# Nanobody substitutions against a BrnT family toxin

The target was a BrnT family toxin from Methylocystaceae.

Target sequence: MDFEWDEAKRRANIRKHGVDFFDAAAIFENDIFELADDRDDYGEERWVAIGHVDGTVYRVVYTMRFDVIRIISAQRANRRDRERYYQEILSRRD

Starting nanobody, numbered sequentially along the chain: EVQLVESGGGLVQAGESLRLSCAASGSKGPFSVEGWYRQPPGKQREGVAAIVLGGLRGYAESVKGRFAISKANAKNTVYLQMNSLRPEDTAVYYCKVEEDGVEYWGQGTQVTVSS

This is the structural model for those sequences.
Amino acid sequence: MDFEWDEAKRRANIRKHGVDFFDAAAIFENDIFELADDRDDYGEERWVAIGHVDGTVYRVVYTMRFDVIRIISAQRANRRDRERYYQEILSRRD
Amino acid sequence: EVQLVESGGGLVQAGESLRLSCAASGSKGPFSVEGWYRQPPGKQREGVAAIVLGGLRGYAESVKGRFAISKANAKNTVYLQMNSLRPEDTAVYYCKVEEDGVEYWGQGTQVTVSS
């Protein structure tokens, strides 16, 4: 599975959230907790993934282009999302 | 402690291909990110391609379909295959790896694409 990004959005995300898409993309190699995006997006369905990399939990907004992940934004998860993430992962028995 | 050596840059004409190499020494990893960046003349450094956790590959939209990143683990070397080069691909290309939250950068290799 590959990912892609708009470079201007990646740089803006670093300025706004202090998070590089490259670091946040790693969550897709681990267990993720997905949420549907409540907001309408003209022409695109958006998803929110919450996942971790080396003890850091990220919240990543993305779309799918066939089987390519297009990252739209990423930030460190807040406390509520971190707690939801670990509760969800601990409840799985795979 | 990690040293990165880029090679493969040069002067080419639009439409041609180049393959950049980035050989890492001083650590075998694991590297959380291995990537290529470029700095066009007079512009900010921008991300081009990355391998994340040794498996997930990503590209900036502007190069997707023309560039391919790969790694030879036995040689501890990351490659960037650049096809269908355009004048706007002219830049100094840098490789970067991340290990334990620390970034290591190469010194860069010049790629110049003439029309």
């Amino acid at each position: 599975m590959d990912f892609e990004w708009d470079e201007a959005k990646r740089r803006a995300n670093i300025r706004k959230h202090g998070v590089d898409f490259f670091d946040a993309a790693a969550i897709f190699e681990n267990d993720i907790f997905e949420l549907a995006d409540d907001r309408d997006d003209y022409g695109e369905e958006r998803w929110v993934a919450i996942g971790h990399v080396d003890g850091t939990v990220y919240r990543v907004v993305y779309t799918m282009r066939f089987d390519v992940i297009r990252i739209i934004s990423a930030q460190r998860a807040n406390r509520r999302d971190r707690e939801r993430y670990y509760q969800e992962i601990l409840s799985r028995r795979d | 402690e990690v040293q990165l050596v880029e090679s493969g840059g040069g002067l080419v004409q639009a439409g041609e291909s180049l393959r950049l190499s980035c050989a890492a020494s001083g650590s075998k990893g694991p590297f959380s990110v291995e990537g290529w960046y470029r700095q066009p003349p007079g512009k900010q450094r921008e991300g081009v391609a990355a391998i994340v956790l040794g498996g997930l590959r990503g590209y900036a939209e502007s190069v997707k379909g023309r560039f391919a990143i790969s790694k030879a683990n036995a040689k501890n070397t990351v490659y960037l295959q650049m096809n269908s080069l355009r004048p706007e691909d002219t830049a100094v290309y840098y490789c970067k790896v991340e290990e334990d939250g620390v970034e290591y950068w190469g010194q860069g290799t010049q790629v110049t694409v003439s029309s």

All structures and binding effects described here were computed, and none was measured.

## G58→N

The first design put G58→N into the nanobody's CDR2 and ranked far worse than the start. G58 had only grazed target F3 and W5, and with asparagine there was no reliable model of the complex. Glycine has no side chain, so there may have been little room for one here.

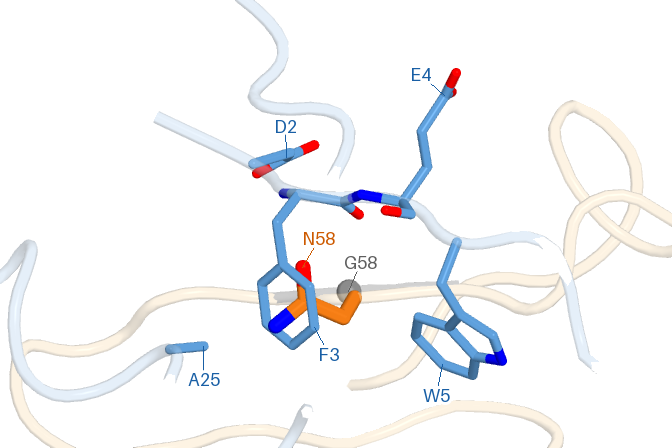
G58→N laid onto the earlier pose near target F3, E4 and W5, with the old side chain gray, the new one orange and target residues blue. Each close-up shows one of several predicted models, with close polar atoms joined by dashes; the text follows the consensus of the predictions, so the two can differ.

## L56→Y

With L56→Y in CDR2, predicted binding was much weaker. The leucine had rested against target M1, D2, F3, A25 and E29, whereas the tyrosine design found no dependable pose. A long, rigid ring probably suited this site less well than a branched aliphatic chain.

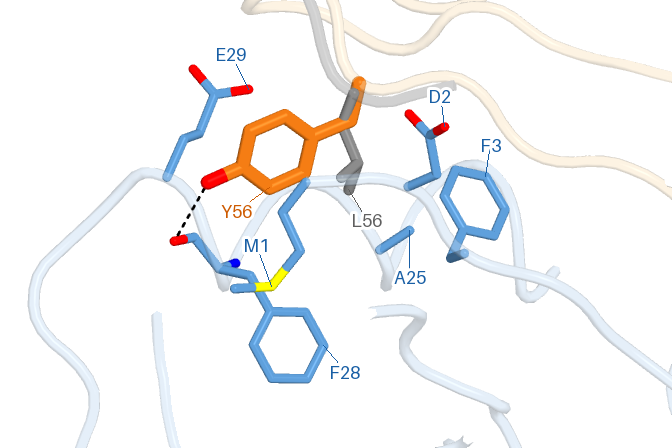
L56→Y beside target M1, F3, A25 and E29.

## G58→L and Y59→N

Pairing G58→L with Y59→N in CDR2 ranked far worse. Y59 had formed backbone hydrogen bonds with target F3 and W5, next to the light contact made by G58. No convincing complex emerged, and the effects of the two substitutions could not be separated.

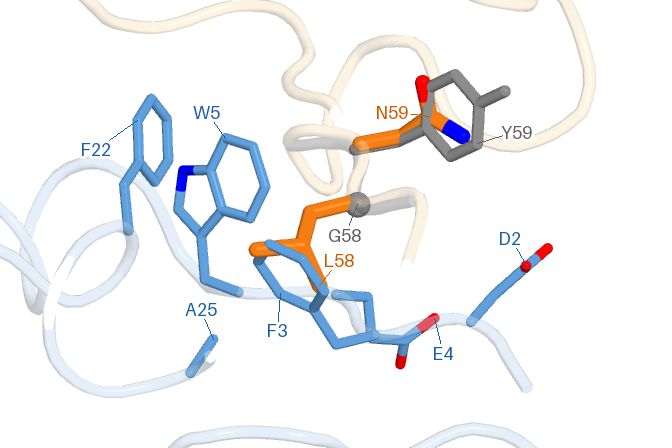
G58→L and Y59→N laid onto the earlier pose near target F3, W5 and F22.

## L56→H

L56→H was predicted to destabilize the complex. Histidine hydrogen-bonded to target E29 and the M1 backbone, but gave up leucine's packing against D2, F3 and A25. Nanobody S32 and Y37 gained hydrogen bonds to target D54 and D20, while nanobody L53 and K64 lost contacts. The new polar bonds apparently did not repay the lost packing.

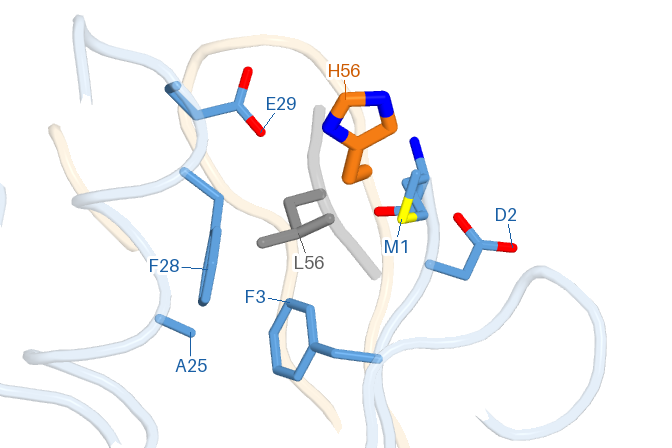
L56→H with target M1, D2, F3, A25 and E29.

## L56→H and R57→H

Combining L56→H with R57→H also ranked worse than the starting design. H56 behaved as before. H57 kept arginine's backbone pairing with target F3 and added a backbone-mediated hydrogen bond to target D2, which did not rescue the design.

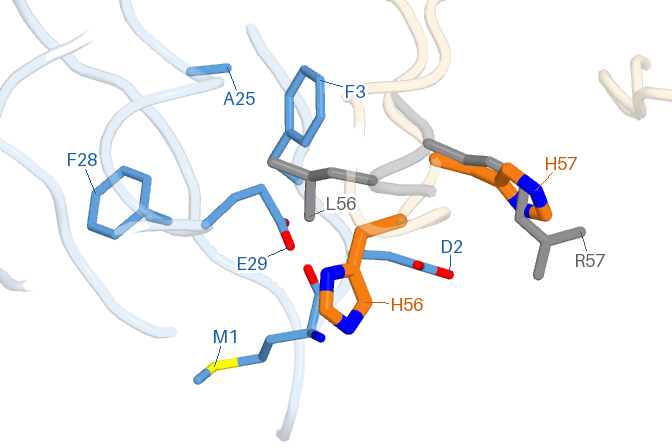
L56→H and R57→H near target M1, D2, F3 and E29.

## V33→Y and L53→F

Predicted binding was far weaker with V33→Y in CDR1 and L53→F in CDR2. V33 had lain against target F22, and L53 against target A26 and E29. The variant could not be placed with confidence. Either larger ring may have crowded this helical surface.

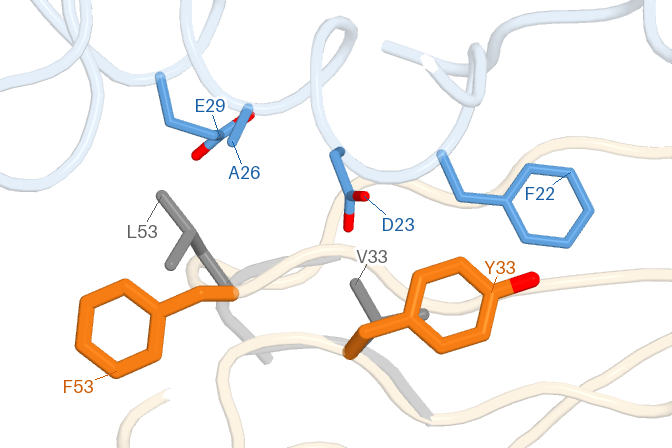
V33→Y and L53→F laid onto the earlier pose by target F22, D23, A26 and E29.

## K28→R

K28→R in CDR1 left the ranking essentially unchanged and was not kept. Neither side chain made a lasting contact with the target, consistent with a position outside the interface.

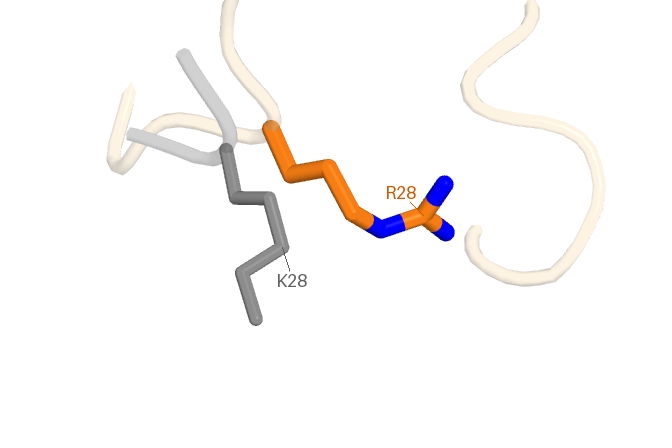
K28→R, with no target residue close enough to be drawn.

## L53→G

L53→G ranked better than the start and became the working design. Leucine's packing against target A26 and E29 shrank to a faint touch, but the backbones of nanobody G54 and L56 gained hydrogen bonds to E29. Removing the leucine may have let the loop settle around that glutamate.

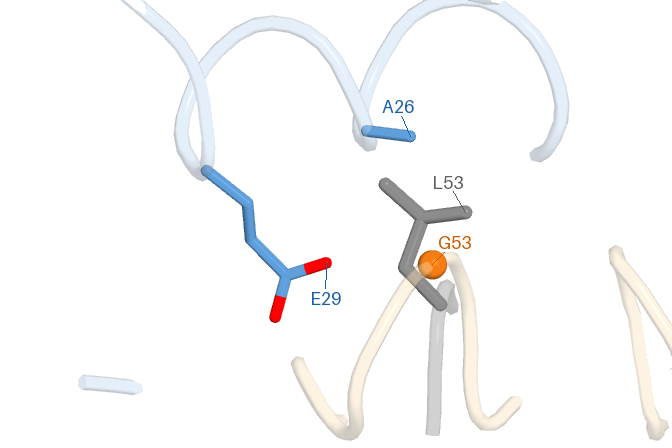
L53→G next to target A26 and E29.

## Y59→F and E98→T

Y59→F with E98→T in CDR3 gave weaker predicted binding than the working design. F59 kept the backbone bond to target F3 but lost the one to W5. T98 removed a like-charge pairing with target D23, yet scarcely reached that residue. Any electrostatic relief seems to have been outweighed, although neither substitution was tested alone.

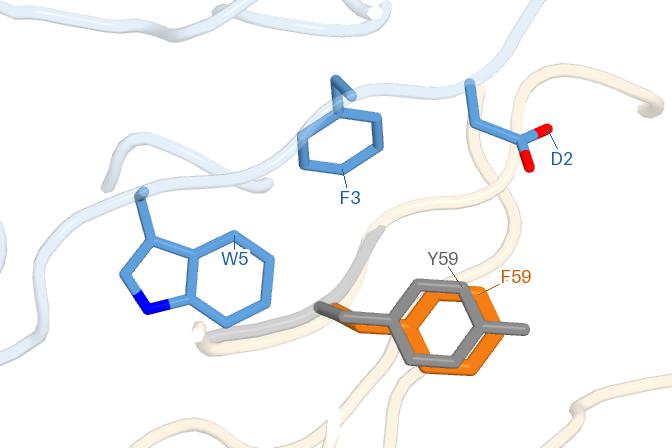
Y59→F near target D2, F3 and W5.

## V52→T

V52→T in CDR2 was predicted to stabilize the complex and was carried forward. Valine had packed against target F3, F22, A25 and A26. Threonine, similar in shape but carrying a hydroxyl, lay against A26 and E29 and hydrogen-bonded to E29, a plausible source of the gain.

The S32 and Y37 bonds to target D54 and D20 appeared again, and nanobody A50 picked up target F3. Meanwhile, nanobody L56 stopped packing against target A25 and E29, and Y59 lost its backbone bond to target F3.

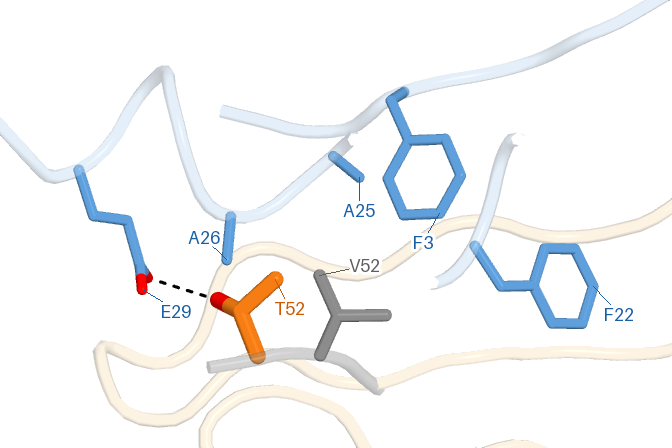
V52→T among target F3, F22, A25, A26 and E29.

## G58→L

On its own, G58→L ranked far worse than the working design. Glycine's slight contact with target F3 and W5 again gave way to an unreliable pose. Polar and nonpolar replacements had now fared alike, suggesting a need for glycine's small size or backbone freedom.

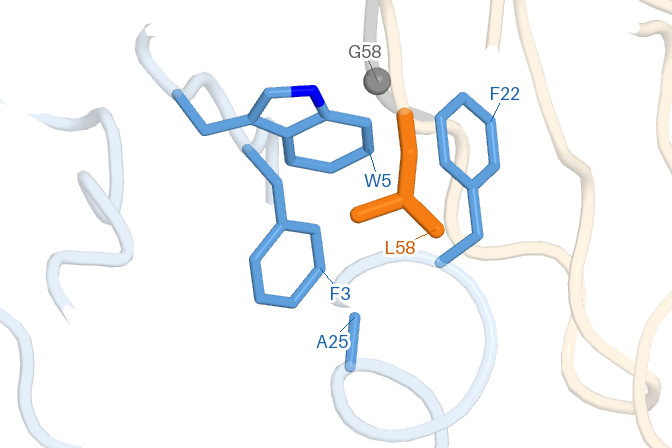
G58→L beside target F3, W5, F22 and A25.

## G55→E and E98→K

Predicted binding was stronger with G55→E in CDR2 and E98→K in CDR3, and both joined the working design. Position 55 kept its backbone hydrogen bond to target E29. At 98, a like-charge pairing with target D23 became a salt bridge, although the lysine also lay near the positive target R76. The charge reversal offered the likelier explanation, but it was not isolated.

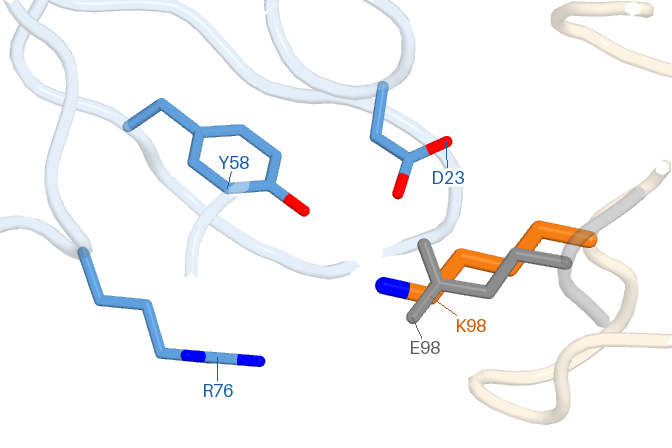
E98→K with target D23, Y58 and R76.

## A50→M and K98→Q

The design carrying A50→M in CDR2 and K98→Q ranked worse. Methionine met the same target residues as alanine, F3 and F22. Glutamine lost the salt bridge and only brushed target D23 and Y58. The missing charge could explain the decline, as could crowding by methionine.

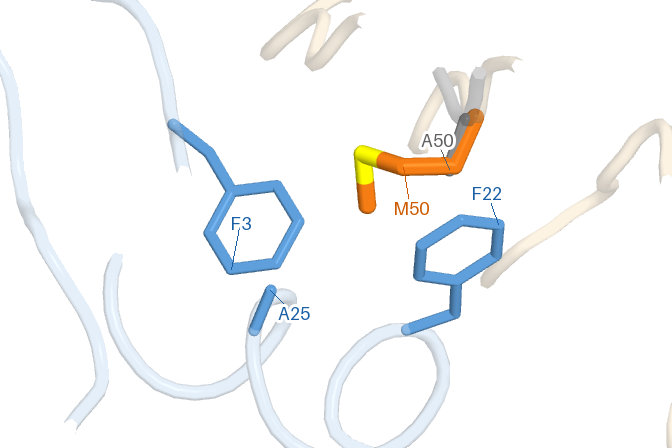
A50→M near target F3, F22 and A25.

## T52→V

The reversion T52→V weakened predicted binding. Valine regained its packing against target F3, F22 and A25 but could not hydrogen-bond to E29, and the surrounding contact changes seen with threonine were undone. Threonine was thus favored in this background too.

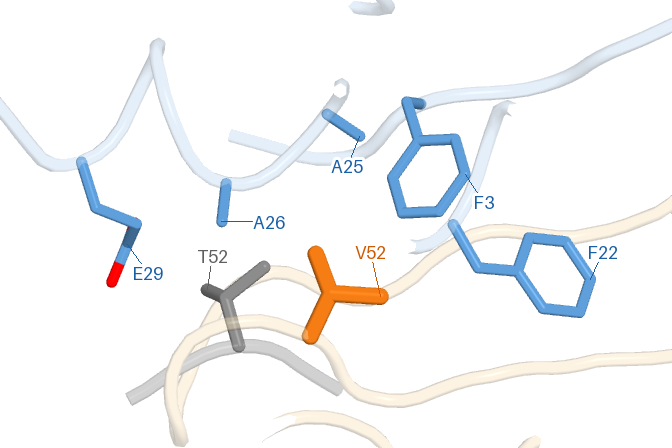
T52→V with target F3, F22, A25, A26 and E29.

## G53→D

G53→D ranked about level with the working design and was not adopted. Like glycine, aspartate made only marginal contact with target E29. The earlier gain at this position therefore seemed to owe more to losing leucine than to glycine itself.

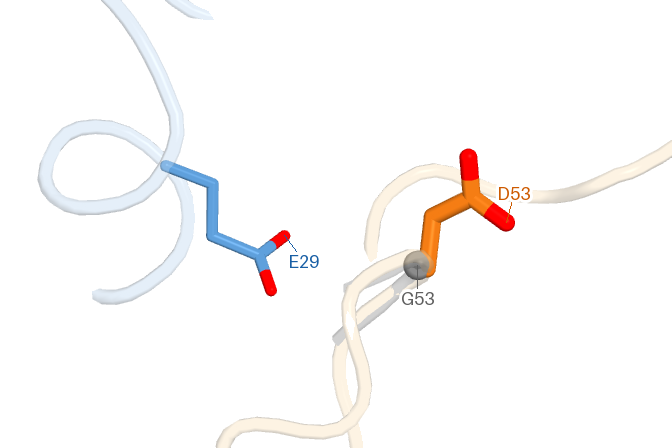
G53→D beside target E29.

## T52→N

T52→N was predicted to destabilize the complex greatly. Asparagine touched target A26 but neither packed against nor hydrogen-bonded to E29. Although nanobody L56 and Y59 recovered earlier contacts, Q44 lost its hydrogen bond to target R11 and A50 left target F3. Polarity alone was apparently insufficient without threonine's geometry.

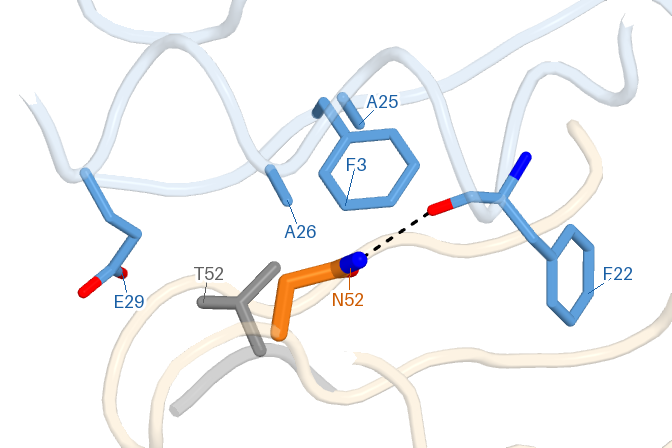
T52→N near target F22, A25, A26 and E29.

## T52→F

With T52→F, the design ranked far worse. The ring spread across target F3, F22, A25, A26 and E29, but positions 52 and 55 both lost their hydrogen bonds to E29. In the framework, nanobody Q44 lost its bond to target R11, while E46 formed a salt bridge with R11 and approached the like charge of target E7. The bulky ring may have shifted the nanobody out of its preferred fit.

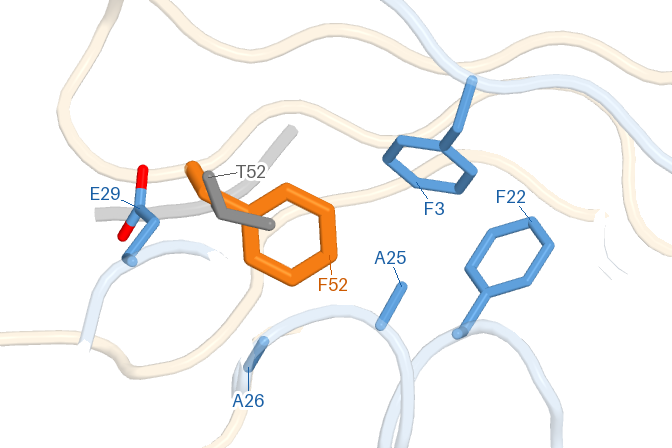
T52→F against target F3, F22, A25, A26 and E29.

## The final design

The best design carried V52→T, L53→G, G55→E and E98→K. It ranked far better than the start, and its interface was predicted with confidence.

Final sequence: EVQLVESGGGLVQAGESLRLSCAASGSKGPFSVEGWYRQPPGKQREGVAAITGGELRGYAESVKGRFAISKANAKNTVYLQMNSLRPEDTAVYYCKVKEDGVEYWGQGTQVTVSS

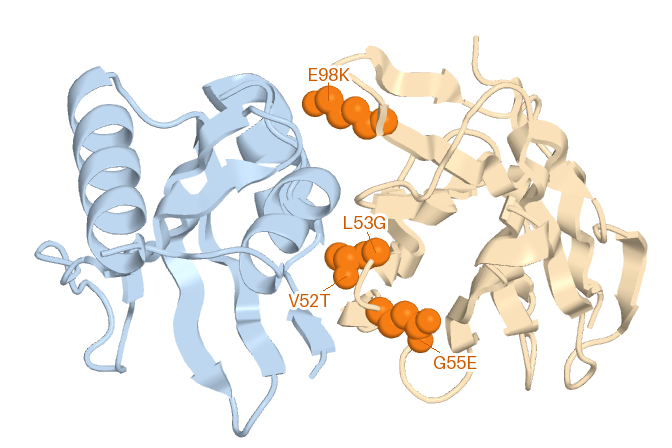
The whole final complex, with the target pale blue, the nanobody pale orange and side chains that differ from the start as orange spheres.

## What the predictions favored for this target

CDR2 carried much of the modelled interface. Along the target's N-terminal segment, the predictions favored leucine at nanobody 56 against M1, D2 and F3, and glycine at 58, with the backbone of 57 paired to target F3. Around target E29, they favored a small, branched hydrogen-bond donor at 52, threonine, supported by the backbones of 54 and 55. Glycine or aspartate served at 53.

Nanobody V33, Y37 and A50 covered target F22, while S32 and Y37 hydrogen-bonded to target D54 and D20. Positive side chains appeared to suit the acidic patch, with nanobody K96 bridging to target D20 and D23 and K98 to D23, though K98 was never assessed alone. Framework residues Q44, G47, A60 and K64 added contacts with target R11, E7, W5 and E4, respectively, but were not varied.

The predictions disfavored asparagine or leucine at 58, tyrosine or histidine at 56, and asparagine or phenylalanine at 52, where valine also trailed threonine. Larger residues at 33 and 50 and replacements of Y59 appeared only in paired designs that ranked worse, so their individual costs remained uncertain.